# DarP minibinder: mutation history and interface notes

The target was DarP, the dual-action ribosomal maturation protein of Pseudomonadota, a bacterial factor that takes part in assembling the large ribosomal subunit. The binder was a 66-residue minibinder whose two helices both faced the target.

Target (DarP): MPDSEMQEDEEISRSQRKRDVEALQEIGERLVTLNASRLAQLDIPDNLRDAVREAKRLTANGAIRRQKQYIGKLMRNVDPAPILAKFQEWDGKSREQAAKFHELERWRDRLLADDKLISELILAHPRADVQRLRTLIRNANKEQAAGRPPKSSRELFKELRQLMLEESGPEDETDNEDYTQQDD

Binder, starting design: QEEGYTDDELDLLEELGEEYAEQLAAAAASGADAGSAIDEVTKNFENELDELLEFFAELQRYRRRQ

Here is the predicted structure of the unmutated complex.
């Protein structure tokens, strides 16, 4: 009885260790994909940082695979929790930025299809330049109907981006030139 | 395989490149420390480019989920 129970506990423990090793290897593989600035933000030992940099330089598949295995071994001596926290922080920012950009694309498409939706945009963004937006929408539809380059559609996107993706400093007039370059 | 960036994404790349060229010119004009200033501007540009490209990849994934 005790030997049978201990073998089942050992197999569970060995299975858990295998998953833990695989998780460390996955963390090491993601480290190789980081740009230099992000890699520098991590508090990791110099030998791990150097091993990651070497992996980024390698081009032969066998050498890359072997270097990633070495990185995985180095990860056994590193606390992964701060690294995983940074991964989650970066992933969350990336998803938020993508969602905001996609909302911008949706607004442009909706406004081009039905300019009466400007009233909804103004409700959400009272600083909108209604006269300019109406001009850009009308011109963009004319350009599309004429088969011309979509100059006004691109300007509409830029105007919406300024309006909708504003940060703490958008009122600092960083882009007055766009605001003042009116077409005829 | 999808290979092209949208026009809007290309505009963002162009804006980043124009900002880099402006900052590089200013760094080159900064006198005795021009070399160090150029290196710093270039490292920042490389980081911003990497981040922008990662953003495009996430945006593509987001569009597929929609």
């Amino acid at each position: 009885m005790p030997d049978s129970e201990m073998q089942e506990d050992e197999e569970i423990s060995r299975s858990q260790r295998k998953r833990d090793v695989e998780a460390l290897q996955e963390i090491g593989e993601r480290l190789v994909t980081l740009n230099a600035s992000r890699l520098a933000q991590l508090d990791i030992p110099d030998n791990l940082r150097d091993a990651v940099r070497e992996a980024k330089r390698l081009t032969a598949n066998g050498a890359i695979r072997r270097q990633k295995q070495y990185i995985g071994k180095l990860m056994r001596n590193v606390d992964p929790a701060p690294i995983l926290a940074k991964f989650q922080e970066w992933d969350g920012k990336s998803r938020e930025q993508a969602a905001k950009f996609h909302e911008l694309e949706r607004w442009r498409d909706r406004l081009l299809a039905d300019d009466k939706l400007i009233s909804e945009l103004i409700l959400a963004h009272p600083r909108a330049d209604v006269q300019r937006l109406r001009t850009l929408i009308r011109n963009a539809n004319k350009e599309q109907a004429a088969g011309r380059p979509p100059k006004s559609s691109r300007e509409l996107f830029k105007e919406l981006r300024q309006l909708m993706l504003e940060e703490s400093g958008p009122e600092d007039e960083t882009d007055n030139e766009d605001y003042t370059q009116q077409d005829d | 395989q999808e290979e092209g960036y949208t026009d809007d994404e290309l505009d963002l790349l162009e804006e980043l490149g124009e900002e880099y060229a402006e900052q590089l010119a200013a760094a080159a004009a900064s006198g005795a420390d021009a070399g160090s200033a150029i290196d710093e501007v270039t490292k920042n540009f490389e980081n911003e480019l990497d981040e922008l490209l990662e953003f495009f990849a996430e945006l593509q994934r987001y569009r597929r989920r929609q």

The structures here were modelled, and whether a mutation strengthened, weakened or preserved binding was also judged by computation, not measured.

The site on DarP was mostly helical and strongly basic. Arg30, Arg38, Arg95, Arg108, Arg154, Lys158 and Arg161 of the target surrounded a smaller nonpolar area formed by Ala98, Phe101 and Phe157. Target Asn35 sat in a loop at one edge, and His102 and Glu105 added polar and acidic points.

In the starting design, helix 1 of the binder supplied acids: Asp8, Asp11 and Glu15 formed salt bridges with target Arg108, Arg154 and Arg161, while Leu12 lay against Phe101. Helix 2 supplied Phe55, Leu59 and Tyr62, all in contact with target Ala98. Nearby, binder Glu58 rested on Ser94 and Arg95, Arg63 paired with Glu105, and Gln66 lay against His102. This was the first working design.

## 1. Glu14Trp, Asn47Leu and Gln66Leu

This mutant changed one residue in each helix and one in the C-terminal loop. Glu14 had only grazed target Arg154, and Asn47 had only grazed Asn35 and Ser37. Gln66 had made fuller contact with His102. Together, these mutations in the binder, when compared with the working design, were predicted to produce looser binding, and they were not kept. The mutant's placement was too uncertain to read new contacts. One possible reason is that leucine at 47 and 66 put nonpolar side chains beside polar target residues.

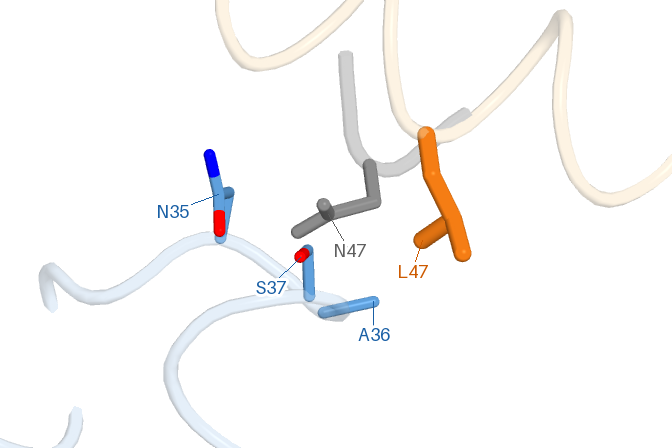
Asn47Leu in close-up, with the old side chain in gray, the new one in orange and target residues Asn35, Ala36 and Ser37 in blue. Here and below, any dashes link polar atoms that lie close in one sampled model; only those that persist from model to model count as bonds in the text.

## 2. Asp50Gln, Arg61Glu and Tyr62Glu

All three mutations fell in helix 2. Asp50 and Arg61 had no lasting contact with the target, whereas Tyr62 had lain against target Ala98, Ala99 and His102. The triple variant was predicted to bind the target worse, so the working design stayed as it was. The model did not settle on a reliable placement, which leaves the cause open.

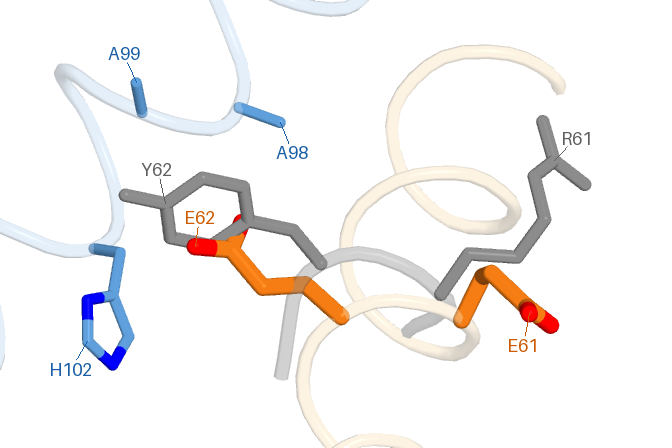
Tyr62Glu and Arg61Glu laid onto the earlier design's pose, with target residues Ala98, Ala99 and His102.

## 3. Asp50Gln, Phe55Met and Tyr62Glu

Helix 2 was changed again. Asp50 had touched nothing steadily, Phe55 had covered target Gln97, Ala98 and Phe101, and Tyr62 had rested on Ala98, Ala99 and His102. This combination was predicted to improve binding by a large margin, and all three mutations were carried forward.

Gln50 now hydrogen-bonded to target Asn35, including its backbone, and also lay against Arg38. Met55 kept all of Phe55's contacts, and Glu62 hydrogen-bonded to His102. The binder shifted on the target, and Arg63 lost its salt bridge with Glu105. The new polar contacts probably helped. Because the previous mutant shared the changes at 50 and 62, those two were evidently not enough in every context.

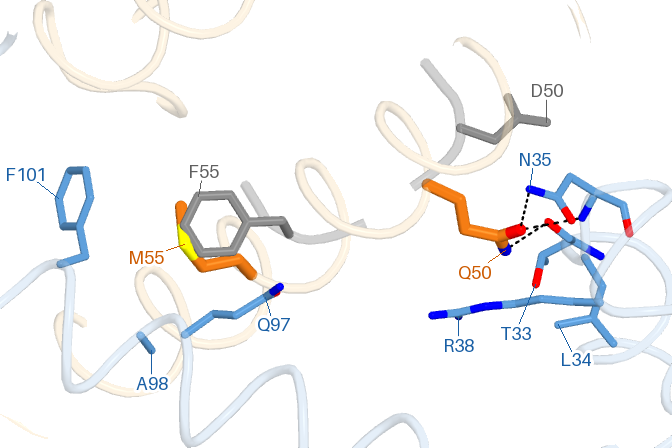
Phe55Met and Asp50Gln, with target residues Thr33, Leu34, Asn35, Arg38, Gln97, Ala98 and Phe101.

## 4. Asp11His and Glu62His

This mutant placed a histidine in each helix. Asp11 had formed a salt bridge with target Arg154, and Glu62 had hydrogen-bonded to His102. With both histidines, binding was predicted to weaken greatly, and the working design was retained. His11 still touched Arg154, but His62 had no steady partner. The pose moved, and Glu58 lost its contact with Ala98. Histidine, usually neutral, probably made a poor substitute for an acid facing arginine.

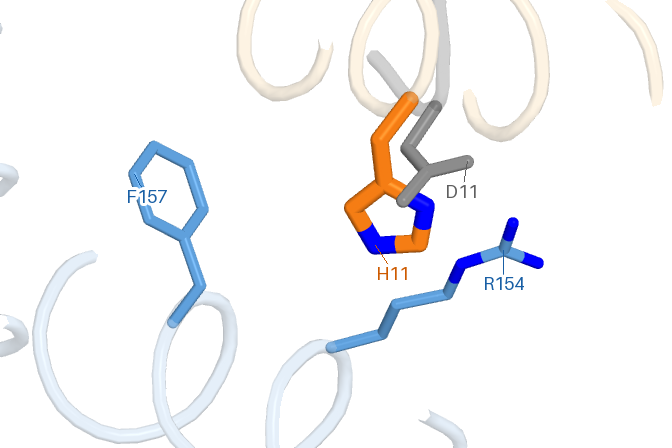
Asp11His, with target residues Arg154 and Phe157.

## 5. Asp8Arg, Glu19Ala and Glu51Phe

Asp8, in helix 1, had formed a salt bridge with target Arg108 and lain against Phe101 and Phe157, although it also sat near the like-charged Glu105. Glu19 had been idle, while Glu51 in helix 2 had paired with Lys93. Binding after these three mutations was predicted to be much weaker, and none was kept. No trustworthy set of new contacts emerged. A likely contributor was charge: arginine at position 8 would bring a positive group towards Arg108.

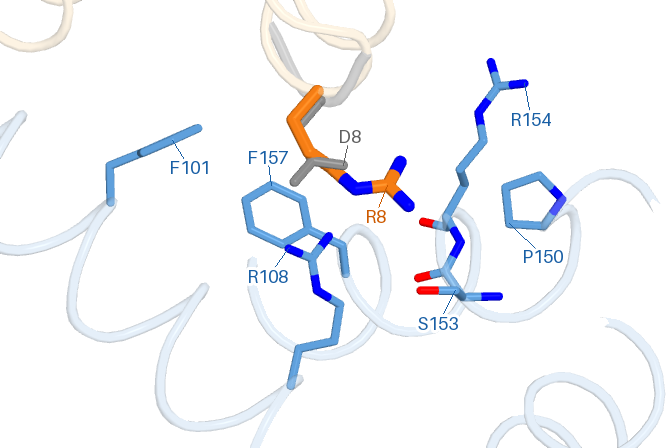
Asp8Arg laid onto the earlier design's pose, with target residues Phe101, Arg108, Pro150, Ser153, Arg154 and Phe157.

## 6. Glu9Lys, Glu19Phe and Glu58Lys

Glu9 had skimmed target Phe101, Glu19 had touched nothing, and Glu58 had rested on Arg95 and Ala98. The three mutations in the binder, when compared with the working design, were predicted to produce much looser binding, and they were dropped. Local contacts at all three positions were unchanged, and Asp7 and Asp11 even gained contact with Arg154 and Lys158. Contact alone therefore does not explain the loss. Lys58 did place a positive charge beside Arg95, which may have been costly.

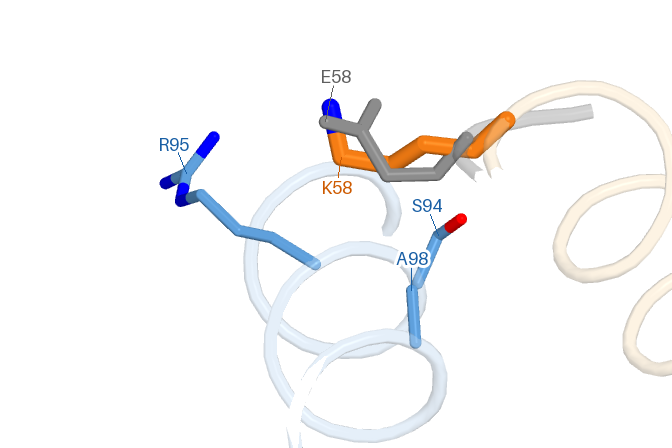
Glu58Lys, with target residues Ser94, Arg95 and Ala98.

## 7. Glu48Lys and Arg61Glu

Both residues were in helix 2, and neither had a steady contact with the target. The double variant was predicted to bind the target better, and both mutations joined the working design. Lys48 and Glu61 made no steady contact either, and Glu58 lost its contact with Ala98. The contacts give no reason for the gain.

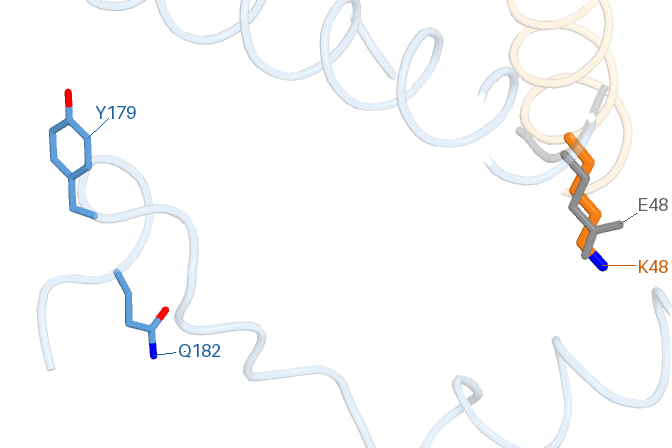
Glu48Lys, with target residues Tyr179 and Gln182.

## 8. Asp11Glu, Glu15Ile and Glu51Arg

In the working design, Asp11 held a salt bridge with target Arg154 and touched Lys158. Glu15, one turn further along helix 1, paired with Lys158, and Glu51 in helix 2 paired with Lys93. This set was predicted to weaken binding severely, and the working design did not change. The new placement could not be modelled with confidence. Replacing acids at 15 and 51 probably cost favourable charge pairing with the target's lysines, though the share of each mutation is unknown.

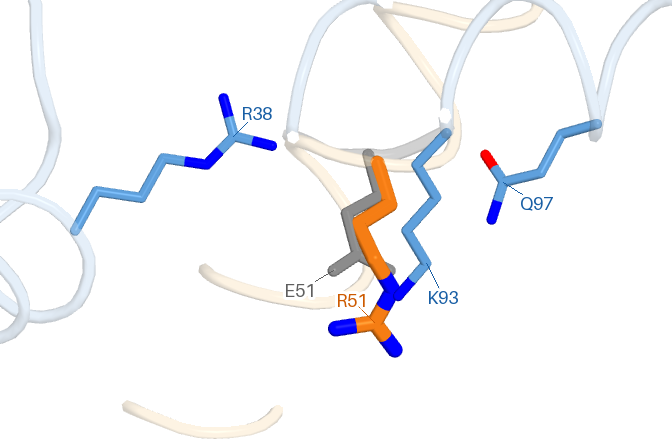
Glu51Arg laid onto the earlier design's pose, with target residues Arg38, Lys93 and Gln97.

## 9. Asp11Glu, Glu51Arg and Met55Ile

Two mutations from the previous mutant returned, now joined by one at Met55, which had covered target Gln97, Ala98 and Phe101. Asp11 and Glu51 had again been paired with Arg154 and Lys93. With these changes, binding was predicted to weaken greatly, and none was carried forward. Once more, the interface was not resolved well enough to compare. Arg51 facing Lys93 would be an unfavourable match of like charges, a plausible factor in both mutants.

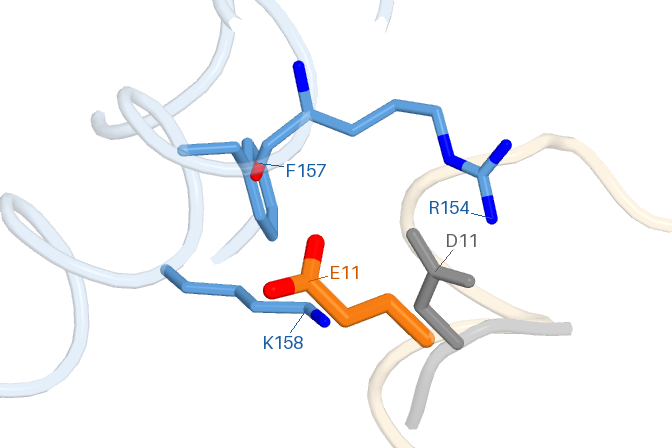
Asp11Glu laid onto the earlier design's pose, with target residues Arg154, Phe157 and Lys158.

## 10. Glu9Val, Leu59Val and Glu62Ser

Glu9 had lain against target Phe101, Leu59 had covered Ala98, Phe101 and His102, and Glu62 had hydrogen-bonded to His102. Binding after this trio was predicted to be much weaker, so the working design stood. Val59 kept its predecessor's contacts, but Val9 lost Phe101 and Ser62 hardly reached His102. Elsewhere, Asp8 gained contact with Phe101 while Asn47 lost a hydrogen bond to Ser37. The smaller side chains at 9 and 62 probably gave up useful reach.

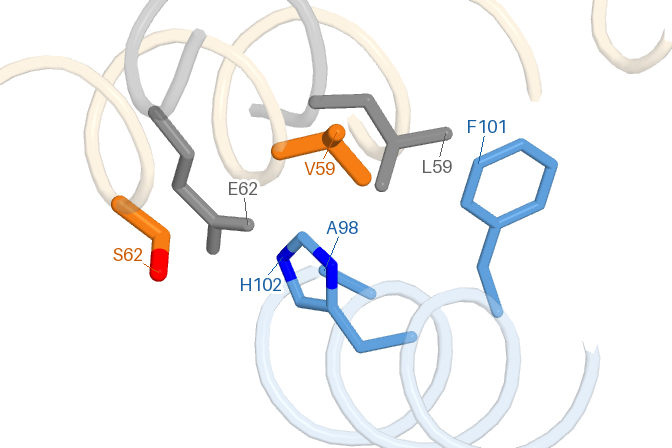
Leu59Val and Glu62Ser, with target residues Ala98, Phe101 and His102.

## 11. Asp11Glu and Asn47Leu

Asp11 had its salt bridge with target Arg154 and its contact with Lys158, and Asn47 hydrogen-bonded to Asn35 and Ser37. The pair of mutations in the binder, when compared with the working design, was predicted to produce looser binding, and neither was kept. Glu11 preserved the salt bridge but exchanged Lys158 for Phe157, while Leu47 only brushed Ser37 and Arg38. Asp8, Leu12 and Glu58 all gained contacts. The likeliest cost was at 47, where leucine's side chain cannot hydrogen-bond.

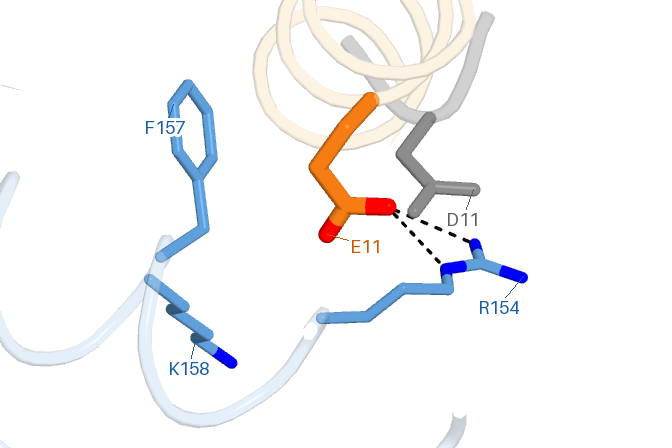
Asp11Glu, with target residues Arg154, Phe157 and Lys158.

## 12. Leu12Val and Glu54Pro

Leu12, in helix 1, had touched target Phe101 and Arg161. Glu54, in helix 2, had formed a salt bridge with Arg38 and a hydrogen bond with Ser94. The double variant was predicted to bind the target far worse, and it was set aside. Val12 kept only Arg161, and Pro54 scarcely met Ser94. Hydrogen bonds from Asn47 to Ser37 and from Gln50 to Asn35 also disappeared. Proline's uncharged side chain could not replace the pairing with Arg38, which probably mattered.

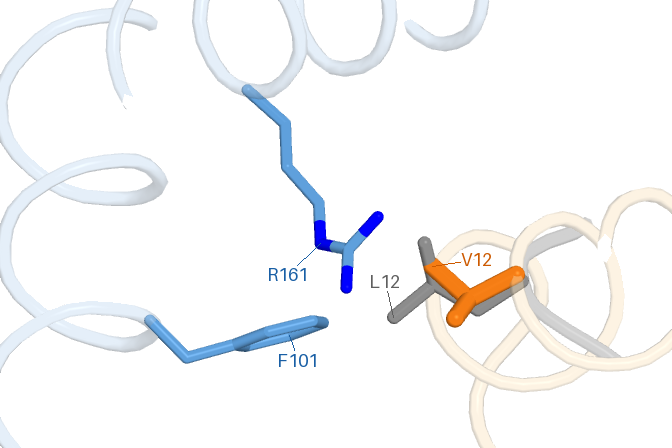
Leu12Val, with target residues Phe101 and Arg161.

## 13. Gly17Lys, Glu46Asp and Glu58Val

Gly17, in helix 1, had no steady contact. In helix 2, Glu46 had barely met target Asn35, and Glu58 had rested on Ser94 and Arg95. The three mutations were predicted to improve binding, and all were carried forward.

Lys17 still touched nothing. Asp46 now lay against Asn35 and hydrogen-bonded to it, partly through the binder's own backbone. Val58 kept Ser94 and Arg95 and added Ala98. Asp7 gained a salt bridge with Arg154, while Asn47 lost its hydrogen bond to Ser37. Nonpolar valine plausibly suited Ala98, but the gain cannot be assigned to one mutation.

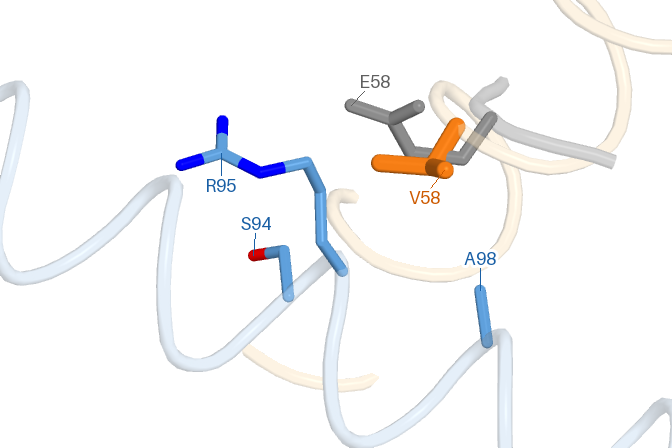
Glu58Val, with target residues Ser94, Arg95 and Ala98.

## 14. Glu3Pro, Ala28Arg and Ala37Arg

These positions lay in the N-terminal loop, helix 1 and helix 2, and none had a steady contact with the target. With all three mutations, binding was predicted to hold about steady, and the working design was left alone. The new residues made no steady contact either, which fits the lack of a clear effect.

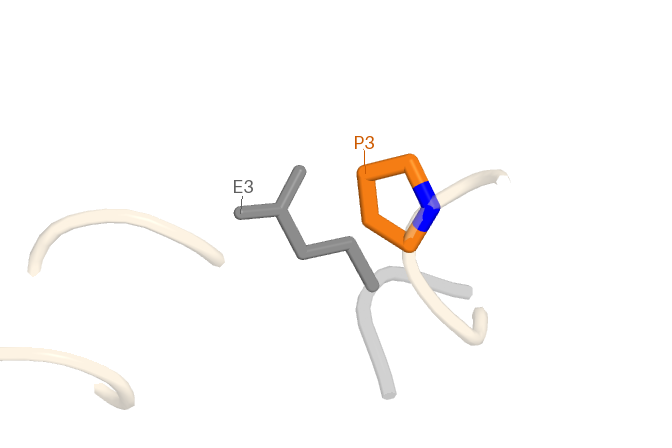
Glu3Pro, with no target residue close enough to be drawn.

## 15. Glu9Gln, Leu12His and Glu15Asp

All three positions were in helix 1. Glu9 had lain against target Phe101, Leu12 against Phe101 and Arg161, and Glu15 against Lys158. Binding after these mutations was predicted to be about the same, and the working design was not replaced. Gln9 kept Phe101, whereas His12 kept only Arg161. Asp15 formed salt bridges with Lys158 and Arg161, and Asn47 regained its hydrogen bond to Ser37. The added charge pairing may have offset the lost contact with Phe101.

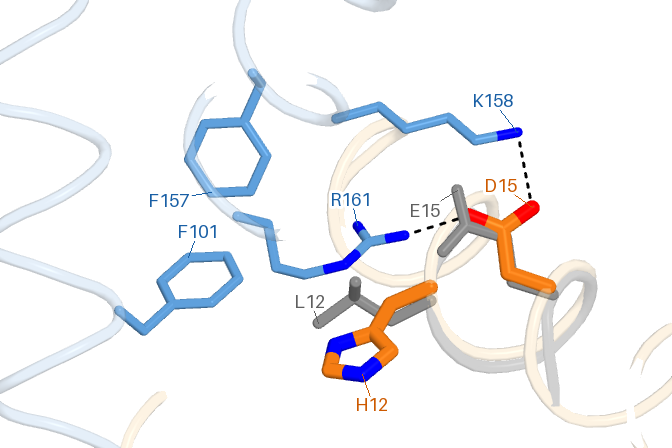
Glu15Asp and Leu12His, with target residues Phe101, Phe157, Lys158 and Arg161.

## 16. Glu9Lys and Gln50Glu

Glu9 had lain against target Phe101. Gln50 had touched Asn35 and Arg38 and hydrogen-bonded to the backbone of Asn35. Together, the mutations were predicted to produce looser binding than the working design, and they were rejected. Lys9 kept its contact, and Glu50 gained a salt bridge with Arg38 but lost the hydrogen bond to Asn35. Asp7 lost its salt bridge with Arg154, and Asn47 its hydrogen bond to Asn35. Glu54 gained a hydrogen bond to Ser94 but came near the like-charged Asp91. The new salt bridge apparently did not make up for these losses.

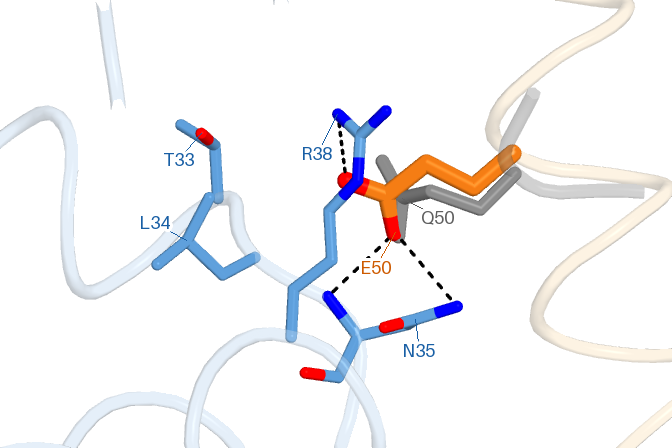
Gln50Glu, with target residues Thr33, Leu34, Asn35 and Arg38.

## 17. Asp39Ala, Lys48Glu and Leu52Thr

These helix 2 residues had no steady contact with the target. The triple variant was predicted to bind the target about as well, and the working design was kept. None of the new side chains gained a steady contact. The pose did shift: Asp7 lost Arg154, Asp11 touched Arg154, and Asp8 gained Phe101 and Glu105. These changes may have roughly balanced.

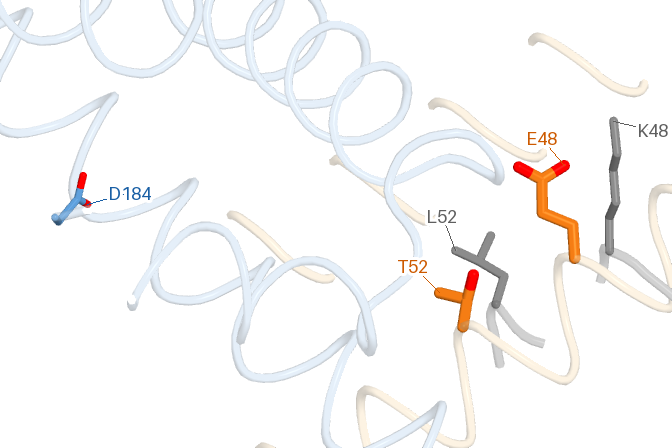
Lys48Glu and Leu52Thr, with target residue Asp184.

## Final design

The best design overall was the mutant from section 13. It combined Gly17Lys, Glu46Asp, Glu48Lys, Asp50Gln, Phe55Met, Glu58Val, Arg61Glu and Tyr62Glu, and was predicted to bind far better than the starting design.

Binder, final design: QEEGYTDDELDLLEELKEEYAEQLAAAAASGADAGSAIDEVTKNFDNKLQELLEMFAVLQEERRRQ

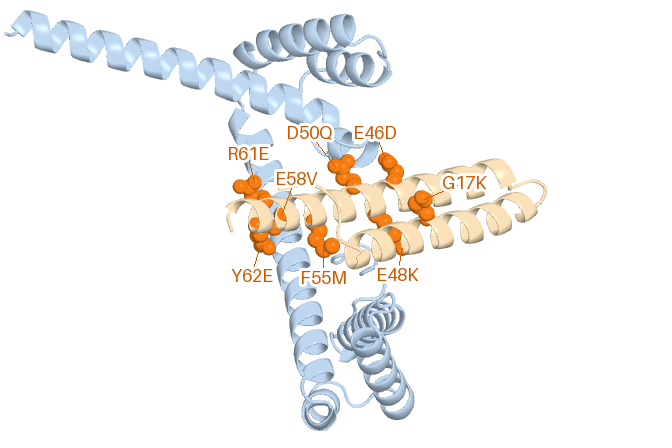
The whole final complex, with the target in pale blue, the binder in pale orange and the side chains that differ from the start as orange spheres.

## What this target wants from a binder

The predictions favored an acidic helix 1. Asp7, Asp8 and Asp11 of the binder answered target Arg154 and Arg108, and an acid at 15 suited Lys158 and Arg161, with aspartate and glutamate both tolerated. Every mutant with a change at 8 or 11 fell, even when glutamate at 11 kept the salt bridge, but other mutations were always present. Position 9 accepted glutamine, while mutants carrying lysine or valine there did worse. Leucine at 12 touched Phe101, yet histidine was tolerated in one combination.

Helix 2 needed a polar edge and a nonpolar centre. Asp46, Asn47 and Gln50 served target Asn35, and Glu54 paired with Arg38. Leucine at 47 and glutamate at 50 appeared only in mutants predicted to be weaker. Met55, Val58 and Leu59 covered the area around Ala98, and Glu62 reached His102.

The clearest things to avoid were positive charge facing the target's arginines and lysines, as at 8, 51 and 58, and proline at 54, though none was tested alone. Changes at 3, 28, 37, 39 and 52, away from the interface, made little predicted difference in the combinations tried. The gain that came with Lys48 and Glu61 remains unexplained, a reminder that contacts do not account for everything.